Mutations in a minibinder against the BetR N-terminal domain

The target was a Bifidobacterium protein annotated as containing a transcription regulator BetR N-terminal domain; the sequence used may be just one domain of it.

Target sequence: MNYLSLNKLAVSNIRALLGARRESIEALAGATKIPLSTLKRRLLNKSPFTLEEIEQIAKHFAVAASDLISPSIAIPALAEGKVA

The starting design was an 88-residue minibinder that met the target with three helices.

Starting sequence: SSKARAKAYRRLGVRYNKEVVKHLKKELKALKAAKDKDEEDLKALEADLKYWEGQLEYFQQADEDDVEKNPAKHDKVFEALLERLAAQ

Predicted starting complex, target first:
């Protein structure tokens, strides 16, 4: 496993957290101060998140940075989410 | 030990940043060869490559003592990545 594979996990987990919290990508960009166009490129897997971006997003969702690069089943906050 | 951890951190830091740089260079080459290349995507990809090349250079120039004295701003994230890779 390499960083690019772990970054795909991060994209998946971030999308799941946004869905569970009914939060828009625009709101995430504002909260993390990542430019919206940059965040969209990351979520489309056009380029990997920087380490700084991972840290800010983890802080925003109140999860450990290691949770974002783990399988989604290991993230308790996602267990609260309802399919919406 | 702290020395062994710093050595592993540096080695894996170099490995990770090299893989990202290699990937971005491949993507940049493909985008430049496209007939209808998007200039905005090109600029964004070049900026990303510059960032990751700087990260690679940092890890390539660090030794174990330097890593302990001047930890990367994002040690905890990178440490988590190293733990995931070591556990494979």
């Amino acid at each position: 496993m390499n960083y690019l594979s772990l970054n795909k996990l991060a994209v998946s987990n971030i999308r799941a957290l946004l869905g569970a919290r009914r939060e828009s990508i625009e709101a995430l960009a504002g909260a993390t101060k990542i430019p919206l166009s940059t965040l969209k490129r990351r979520l489309l897997n056009k380029s990997p998140f920087t380490l700084e971006e991972i840290e800010q997003i983890a802080k925003h969702f109140a999860v450990a940075a290691s949770d974002l690069i783990s399988p989604s089943i290991a993230i308790p906050a996602l267990a609260e989410g309802k399919v919406a | 030990s702290s020395k062994a951890r710093a050595k592993a951190y540096r080695r894996l830091g170099v490995r990770y940043n090299k893989e990202v740089v290699k990937h971005l260079k491949k993507e940049l080459k493909a985008l430049k060869a496209a007939k209808d290349k998007d200039e905005e995507d090109l600029k964004a990809l070049e900026a990303d490559l510059k960032y990751w090349e700087g990260q690679l250079e940092y890890f390539q120039q660090a030794d174990e003592d330097d890593v302990e004295k001047n930890p990367a701003k994002h040690d905890k994230v990178f440490e988590a990545l190293l733990e995931r890779l070591a556990a494979q």

The site on the target included a largely nonpolar patch (Tyr3, Leu6, Leu51, Ile54, Ala65, Ile69), a basic stretch (Arg41, Arg42, Lys46) and the loop from Ser47 to Thr50. All structures and binding effects described here were computed, not measured in a laboratory. Every mutation was in the binder, and each variant was made from, and compared with, the best design so far.

1. Predicted affinity following Asp48→Tyr + Arg84→Leu turned out far lower. In helix 2, Asp48 had formed salt bridges with target Arg41 and Arg42 and a hydrogen bond to Ser47. In helix 3, Arg84 had lain against target Leu6 and Ile69, hydrogen bonding to the latter's backbone. The variant could not be placed reliably. Losing these polar anchors was a plausible cause, though their shares could not be separated.

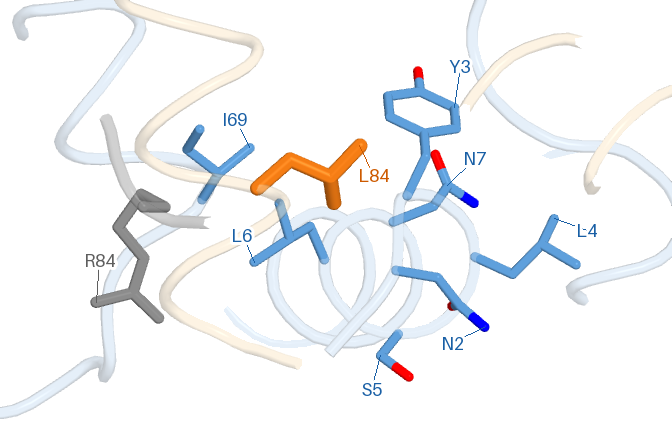
Arg84→Leu, overlaid on the earlier pose near target Leu6 and Ile69, with the old side chain gray, the new one orange and target residues blue. Only one of the repeated predictions is pictured each time, with dashes for its possible hydrogen bonds; the description keeps to bonds found in a majority of the models.

2. Lys76→Glu, in helix 3, greatly improved predicted binding and was carried forward. Lys76 had made no lasting contact, and Glu76 sat near the like-charged target Glu55, so the local contacts did not explain the gain. Elsewhere, binder Asp41 gained a salt bridge with target Arg41, and binder Arg84 reached target Ser70.

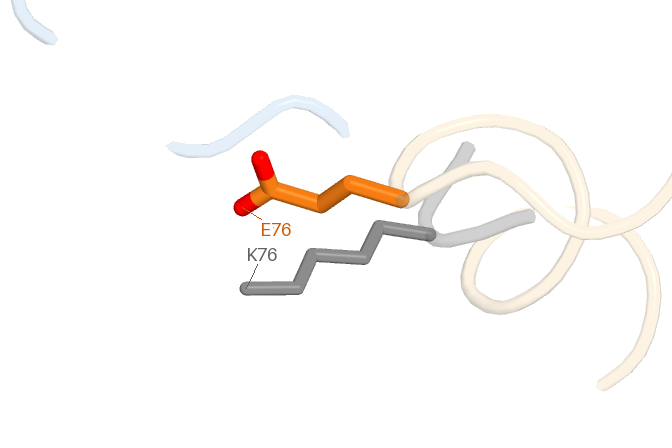
Lys76→Glu, with no target residue near enough to be drawn.

3. His23→Phe + Val77→Leu was evaluated for its effect on binding, and the prediction was favorable. In helix 1, His23 had rested on target Leu4; Phe23 also covered Lys46 and Pro48. In helix 3, Leu77 kept the valine's contacts with target Leu51, Ile54, Glu55 and Ala65 and extended to Ile69. Both probably buried more nonpolar surface, although neither was tested alone. Both were kept.

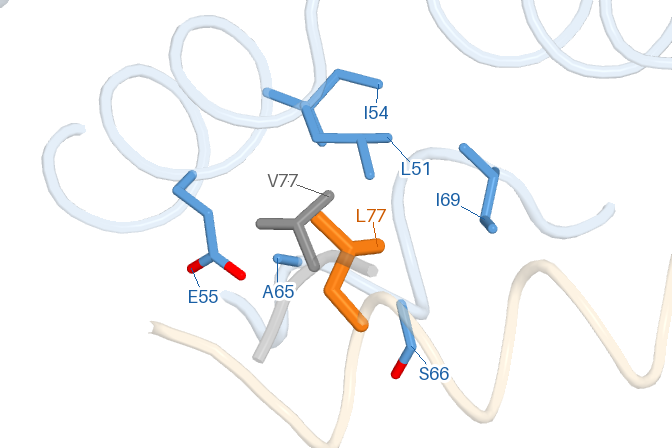
Val77→Leu among target Leu51, Ile54, Glu55, Ala65 and Ile69.

4. In the Glu19→Gln variant, the modelled interaction was weakened. Glu19, in helix 1, had only grazed target Asn2, Tyr3 and Leu4. Gln19 settled against Asn2 and hydrogen bonded to the Tyr3 backbone, while binder Leu85 reached target Met1. These added contacts did not account for the loss, and glutamate stayed.

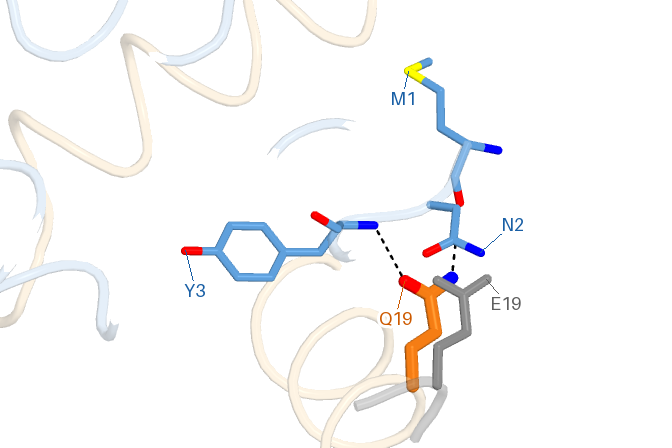
Glu19→Gln beside target Met1, Asn2 and Tyr3.

5. Phe78→Trp was predicted to be strongly unfavorable for binding. This helix 3 position went from brushing target Leu51 to pressing against it. However, binder Leu81 lost Leu51 and picked up Leu6, binder Leu85 left target Asn2, and binder Asp41 lost its salt bridge with target Lys46. The larger ring may have displaced its neighbors, and a new hydrogen bond from binder His74 to target Glu52 did not make up for the losses.

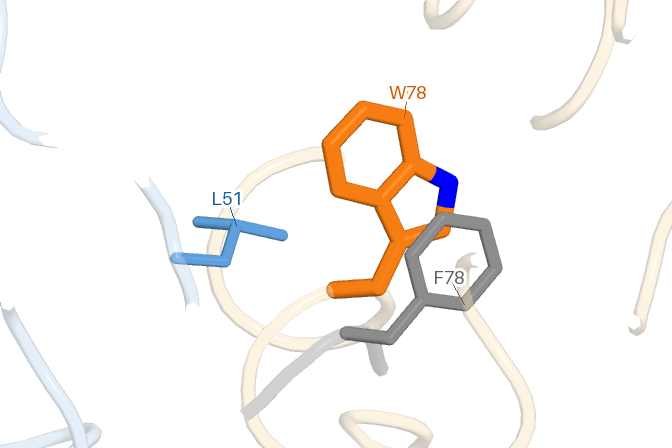
Phe78→Trp next to target Leu51.

6. The Tyr16→Phe + Glu19→Ala + Leu24→Ala + Leu77→Phe variant was set against the best design so far, and its computed binding was far inferior. No dependable bound structure emerged. Previously, Tyr16 had leaned on target Tyr3, Glu19 had skimmed the target's N-terminus, Leu24 had touched target Ser47, and Leu77 had filled the patch around target Ile54. Trimming helix 1 or crowding that patch could each have contributed.

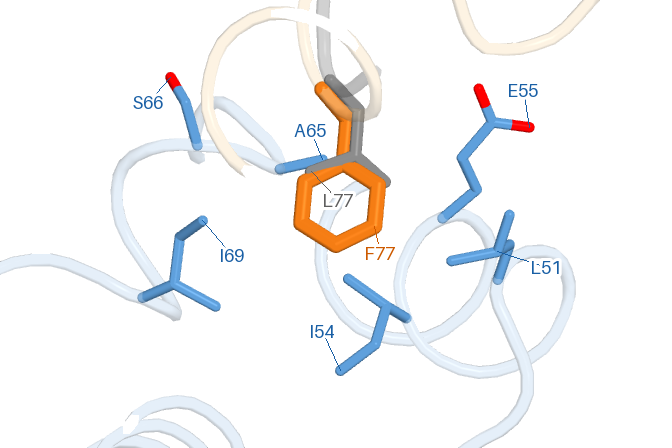
Leu77→Phe with target Leu51, Ile54, Ala65 and Ile69.

7. Predicted affinity after Leu77→Tyr came out lower. Tyrosine still met target Leu51, Ile54, Ala65 and Ile69 but lost Glu55, and binder Leu81 again came off target Leu51. A rigid ring with a polar tip apparently fitted this patch less well than leucine, which was retained.

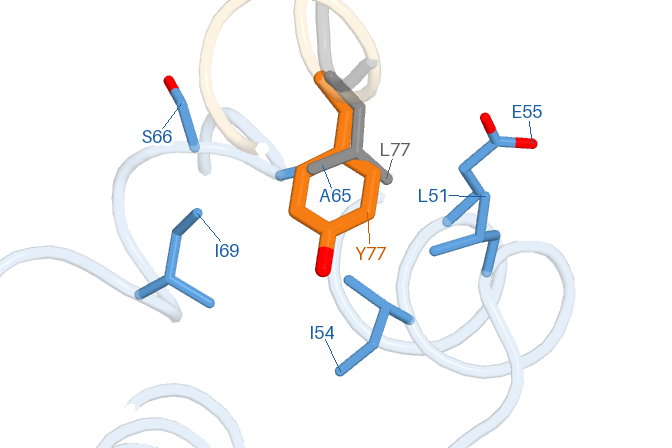
Leu77→Tyr amid target Leu51, Ile54, Glu55, Ala65 and Ile69.

8. Arg15→Gln + Glu19→Asp + Asp41→Asn + Leu81→Phe sharply worsened modelled binding. Position 15 had no steady contact in either form, and Asp19 fell short of the target. Neutral Asn41, in helix 2, still touched target Arg41 but gave up the salt bridges to it and Lys46. Phe81, in helix 3, kept target Ile69 but traded Tyr3 and Leu51 for Leu6. Binder Val20 and Leu24 also left target Pro48 and Ser47. The lost charge pairing and altered packing were both plausible causes.

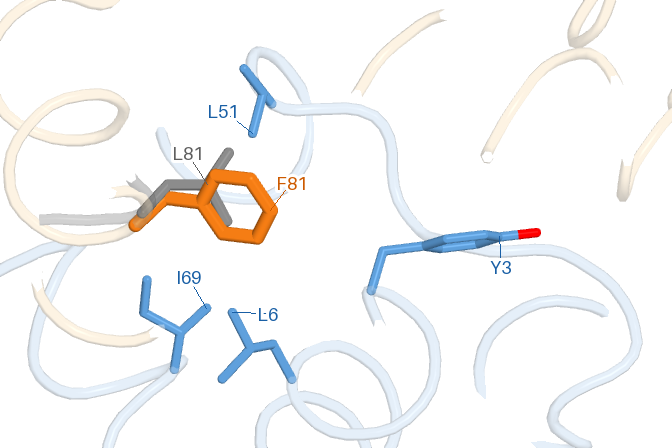
Leu81→Phe near target Tyr3, Leu6, Leu51 and Ile69.

9. For Ala8→Leu + Asp41→Glu + Ala44→Glu + Arg84→Lys, the computed effect on binding was favorable, and all four were carried forward. Position 8 stayed out of contact. Glu41 preserved the salt bridges with target Arg41 and Lys46. Ala44, in helix 2, had merely rested on target Arg41, whereas Glu44 added a salt bridge with it and a hydrogen bond to Ser37. Lys84, like the arginine, lay along target Leu6 and Ile69 and hydrogen bonded to Ser70. Another acid facing the basic stretch was the likeliest benefit, but it was not isolated.

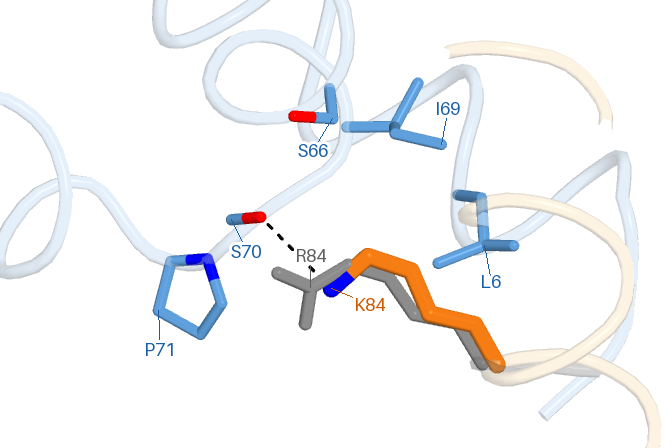
Arg84→Lys beside target Leu6, Ile69 and Ser70.

10. In the Lys37→Ala + Glu40→Asp variant, the predicted interaction was preserved. Loop position 37 had no steady partner before or after, and shortening Glu40 in helix 2 removed only a faint touch on target Ser37. Binder Glu41 lost its salt bridge with target Arg41, while binder Phe78 closed on target Leu51. The mutated positions seemed peripheral, and neither change was adopted.

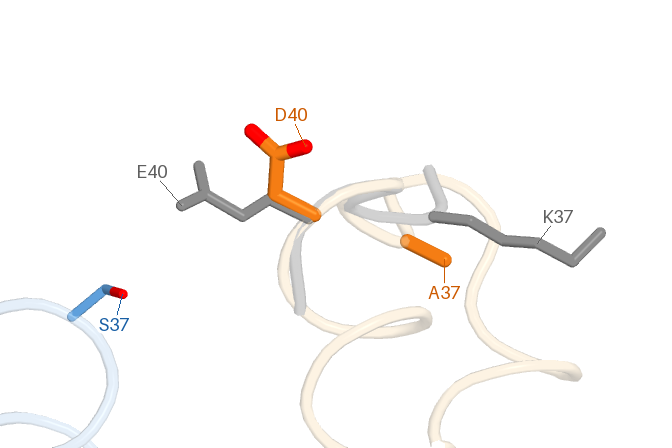
Glu40→Asp and Lys37→Ala, shown with target Ser37.

11. Glu19→Gln + Phe78→Met was strongly unfavorable for modelled binding. Both positions remained marginal, Gln19 near target Asn2 and Tyr3 and Met78 near target Leu51. Binder Tyr51 and His74 gained contacts with target Leu51, but in helix 1 Val20, Phe23 and Leu24 lost target Pro48, Lys46 and Ser47, respectively. This suggested that the binder had shifted at the expense of its hold on that loop.

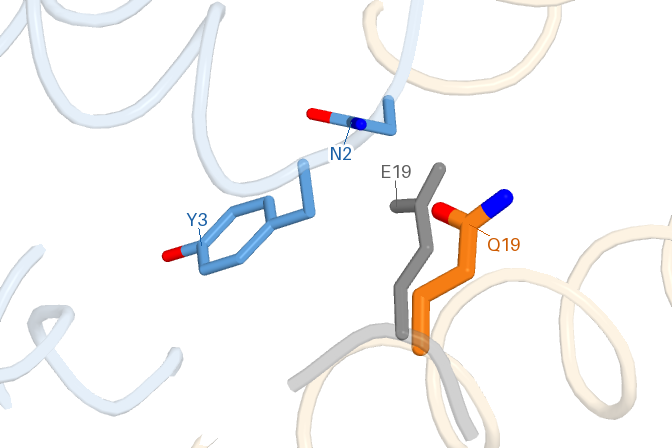
Glu19→Gln near target Asn2 and Tyr3.

12. Against the best design so far, Glu19→Arg + Leu81→Val + Leu85→Met + Gln88→Val was far inferior in predicted binding. Arg19 lay against target Asn2, as did Met85 in place of the leucine, and Val88 gave up a slight touch on target Met1. Val81 kept target Tyr3 but no longer reached Leu51 or Ile69. The shorter side chain probably left the nonpolar patch underfilled, even though binder His74 and Phe78 moved onto target Leu51. The other mutations may also have mattered.

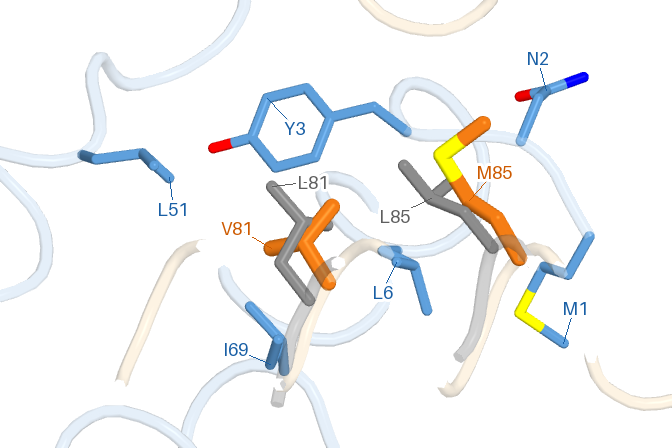
Leu81→Val and Leu85→Met with target Asn2, Tyr3, Leu51 and Ile69.

13. Computed affinity following Leu77→Ile + Lys84→Phe turned out much lower. Isoleucine, which branches closer to the backbone, lost target Glu55 and Ile69. Phe84 lay on target Leu6 and Leu9, giving up Ile69 and the hydrogen bond to Ser70. Farther away, binder Glu41 lost its salt bridge with target Arg41, and binder Trp52 left target Tyr3. With both mutated positions off target Ile69, helix 3 was probably less well seated.

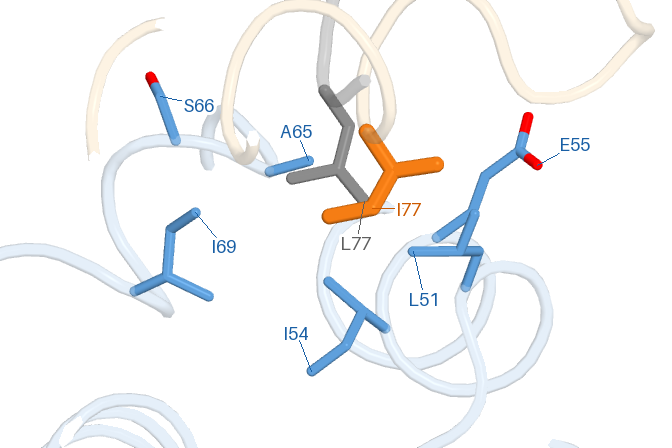
Leu77→Ile among target Leu51, Ile54, Glu55, Ala65 and Ile69.

14. Asp48→Tyr + Tyr51→Ala + Phe78→Ser + Leu81→Lys worsened predicted binding. The binder took a different pose. Tyr48 only grazed target Pro48, with none of the aspartate's salt bridges or its hydrogen bond. Ala51 lost the tyrosine's contact with target Thr50, and neither Ser78 nor Lys81 held any steady contact. Removing an acidic anchor together with nonpolar packing presumably left too little to hold the original arrangement.

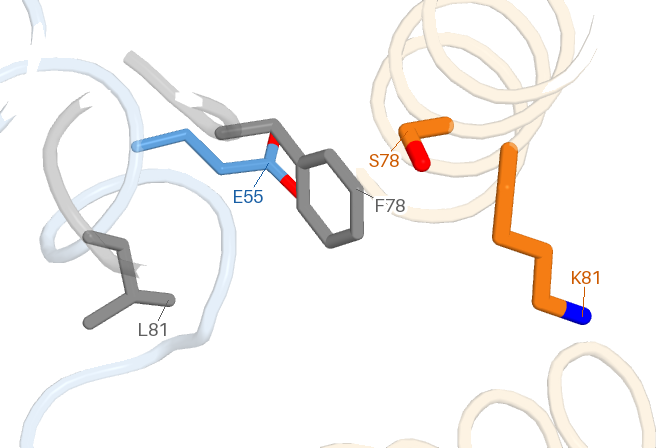
Leu81→Lys and Phe78→Ser near target Glu55, with the old binder overlaid on the new pose.

15. Tyr16→Met, in helix 1, was assessed next, and the prediction for binding was unfavorable. Methionine still lay against target Tyr3, and binder His74 gained contact with target Leu51 and a hydrogen bond to Glu55. No contact was lost that would explain the result, although an aromatic ring may suit Tyr3 better than a flexible chain does.

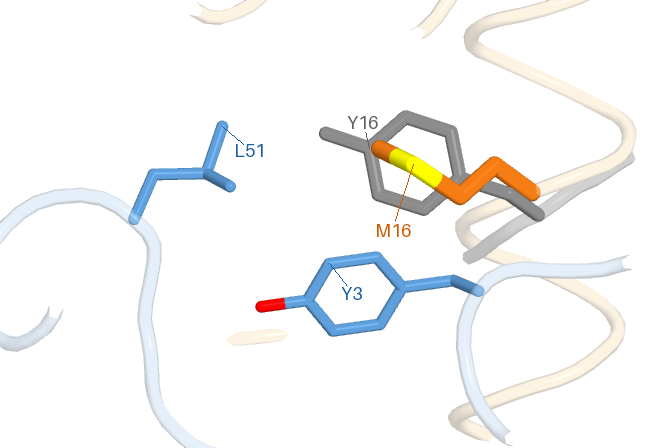
Tyr16→Met beside target Tyr3 and Leu51.

16. In the Glu19→Lys + Leu24→Phe + Glu41→Asp + Glu44→Asp variant, the modelled interaction was severely weakened. Its position on the target was too uncertain for contacts to be read. The mutations reversed a charge near the target's N-terminus, enlarged the residue on target Ser47 and shortened acids facing target Arg41. Aspartate at binder position 41 had formed salt bridges in earlier designs, so that change was an unlikely sole cause.

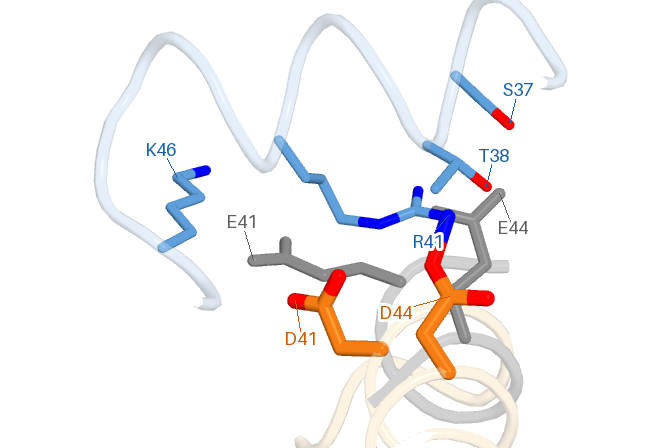
Glu44→Asp and Glu41→Asp with target Ser37, Thr38, Arg41 and Lys46.

17. Glu19→Gln + Leu24→Asn was predicted to be very unfavorable for binding. Gln19 stayed marginal, and polar Asn24 only skimmed target Ser47 and Pro48, where leucine had sat against Ser47. Binder Val20 lost target Pro48, binder Glu41 lost its salt bridge with target Lys46, and binder Asp48 lost its hydrogen bond to target Ser47. The losses clustered on one loop, suggesting that Leu24 helped seat the binder there, though it was never changed alone.

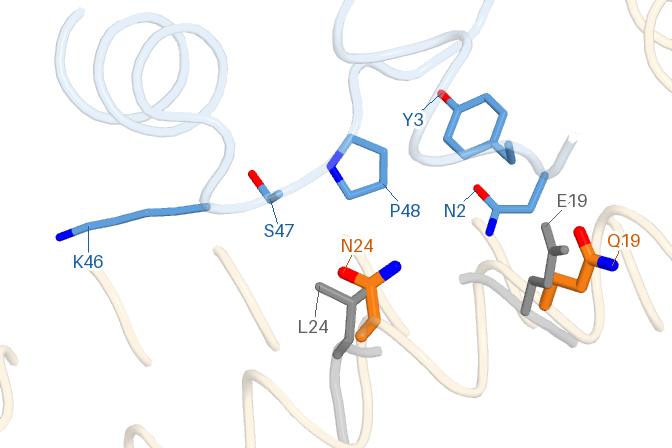
Glu19→Gln and Leu24→Asn near target Asn2, Tyr3, Lys46, Ser47 and Pro48.

18. Compared with the best design so far, Glu19→Gln + Leu45→Ala was essentially indistinguishable in predicted binding and was not adopted. Position 19 still brushed the target's N-terminus, and position 45, in helix 2, still brushed target Arg41. Binder Asp48 drew closer to target Ser47, while binder Phe23 lost target Pro48 and binder Glu44 lost its salt bridge with target Arg41. The contacts did not explain why Gln19 was tolerated here but not in variant 4.

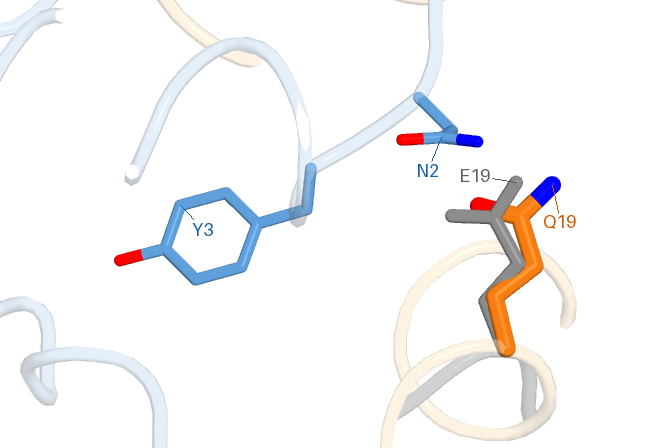
Glu19→Gln alongside target Asn2 and Tyr3.

The best design overall was variant 9, carrying Ala8→Leu + His23→Phe + Asp41→Glu + Ala44→Glu + Lys76→Glu + Val77→Leu + Arg84→Lys. It was predicted to bind far better than the starting design, with a confidently modelled interface.

Final sequence: SSKARAKLYRRLGVRYNKEVVKFLKKELKALKAAKDKDEEELKELEADLKYWEGQLEYFQQADEDDVEKNPAKHDELFEALLEKLAAQ

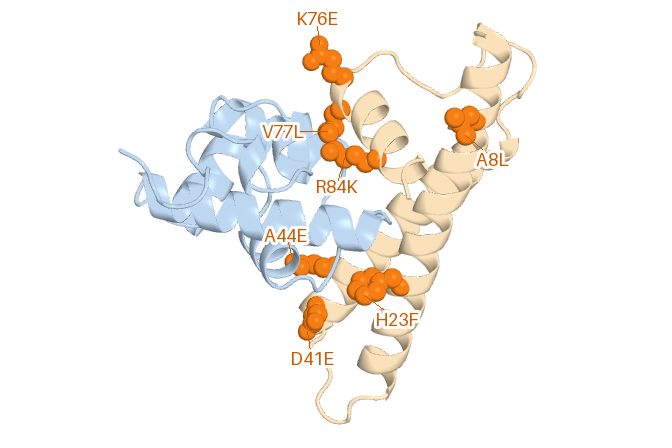
The final complex, with the target pale blue, the binder pale orange and side chains that differ from the start as orange spheres.

For the target's nonpolar patch, the predictions favored leucines at binder positions 77 and 81, backed by Phe78 and by a long basic residue at 84 that could lie along target Ile69 and hydrogen bond to Ser70. For the basic stretch, they favored acids on helix 2: Glu41, Glu44 and Asp48. Binder Tyr16, Val20, Phe23, Leu24, Tyr51 and Trp52 supplied aromatic and aliphatic surface against target Tyr3, Leu4 and the Lys46 to Thr50 loop. Glutamate was also preferred at binder positions 76 and 19, for reasons the contacts did not reveal.

The predictions argued most directly against tyrosine at binder position 77, tryptophan at 78 and methionine at 16, each tested alone. On the weaker evidence of combined mutations, they also disfavored removing the charge at 41, 48 or 84 and replacing Leu24 or Leu81. A new contact was not enough in itself, since several variants gained contacts and still lost predicted affinity.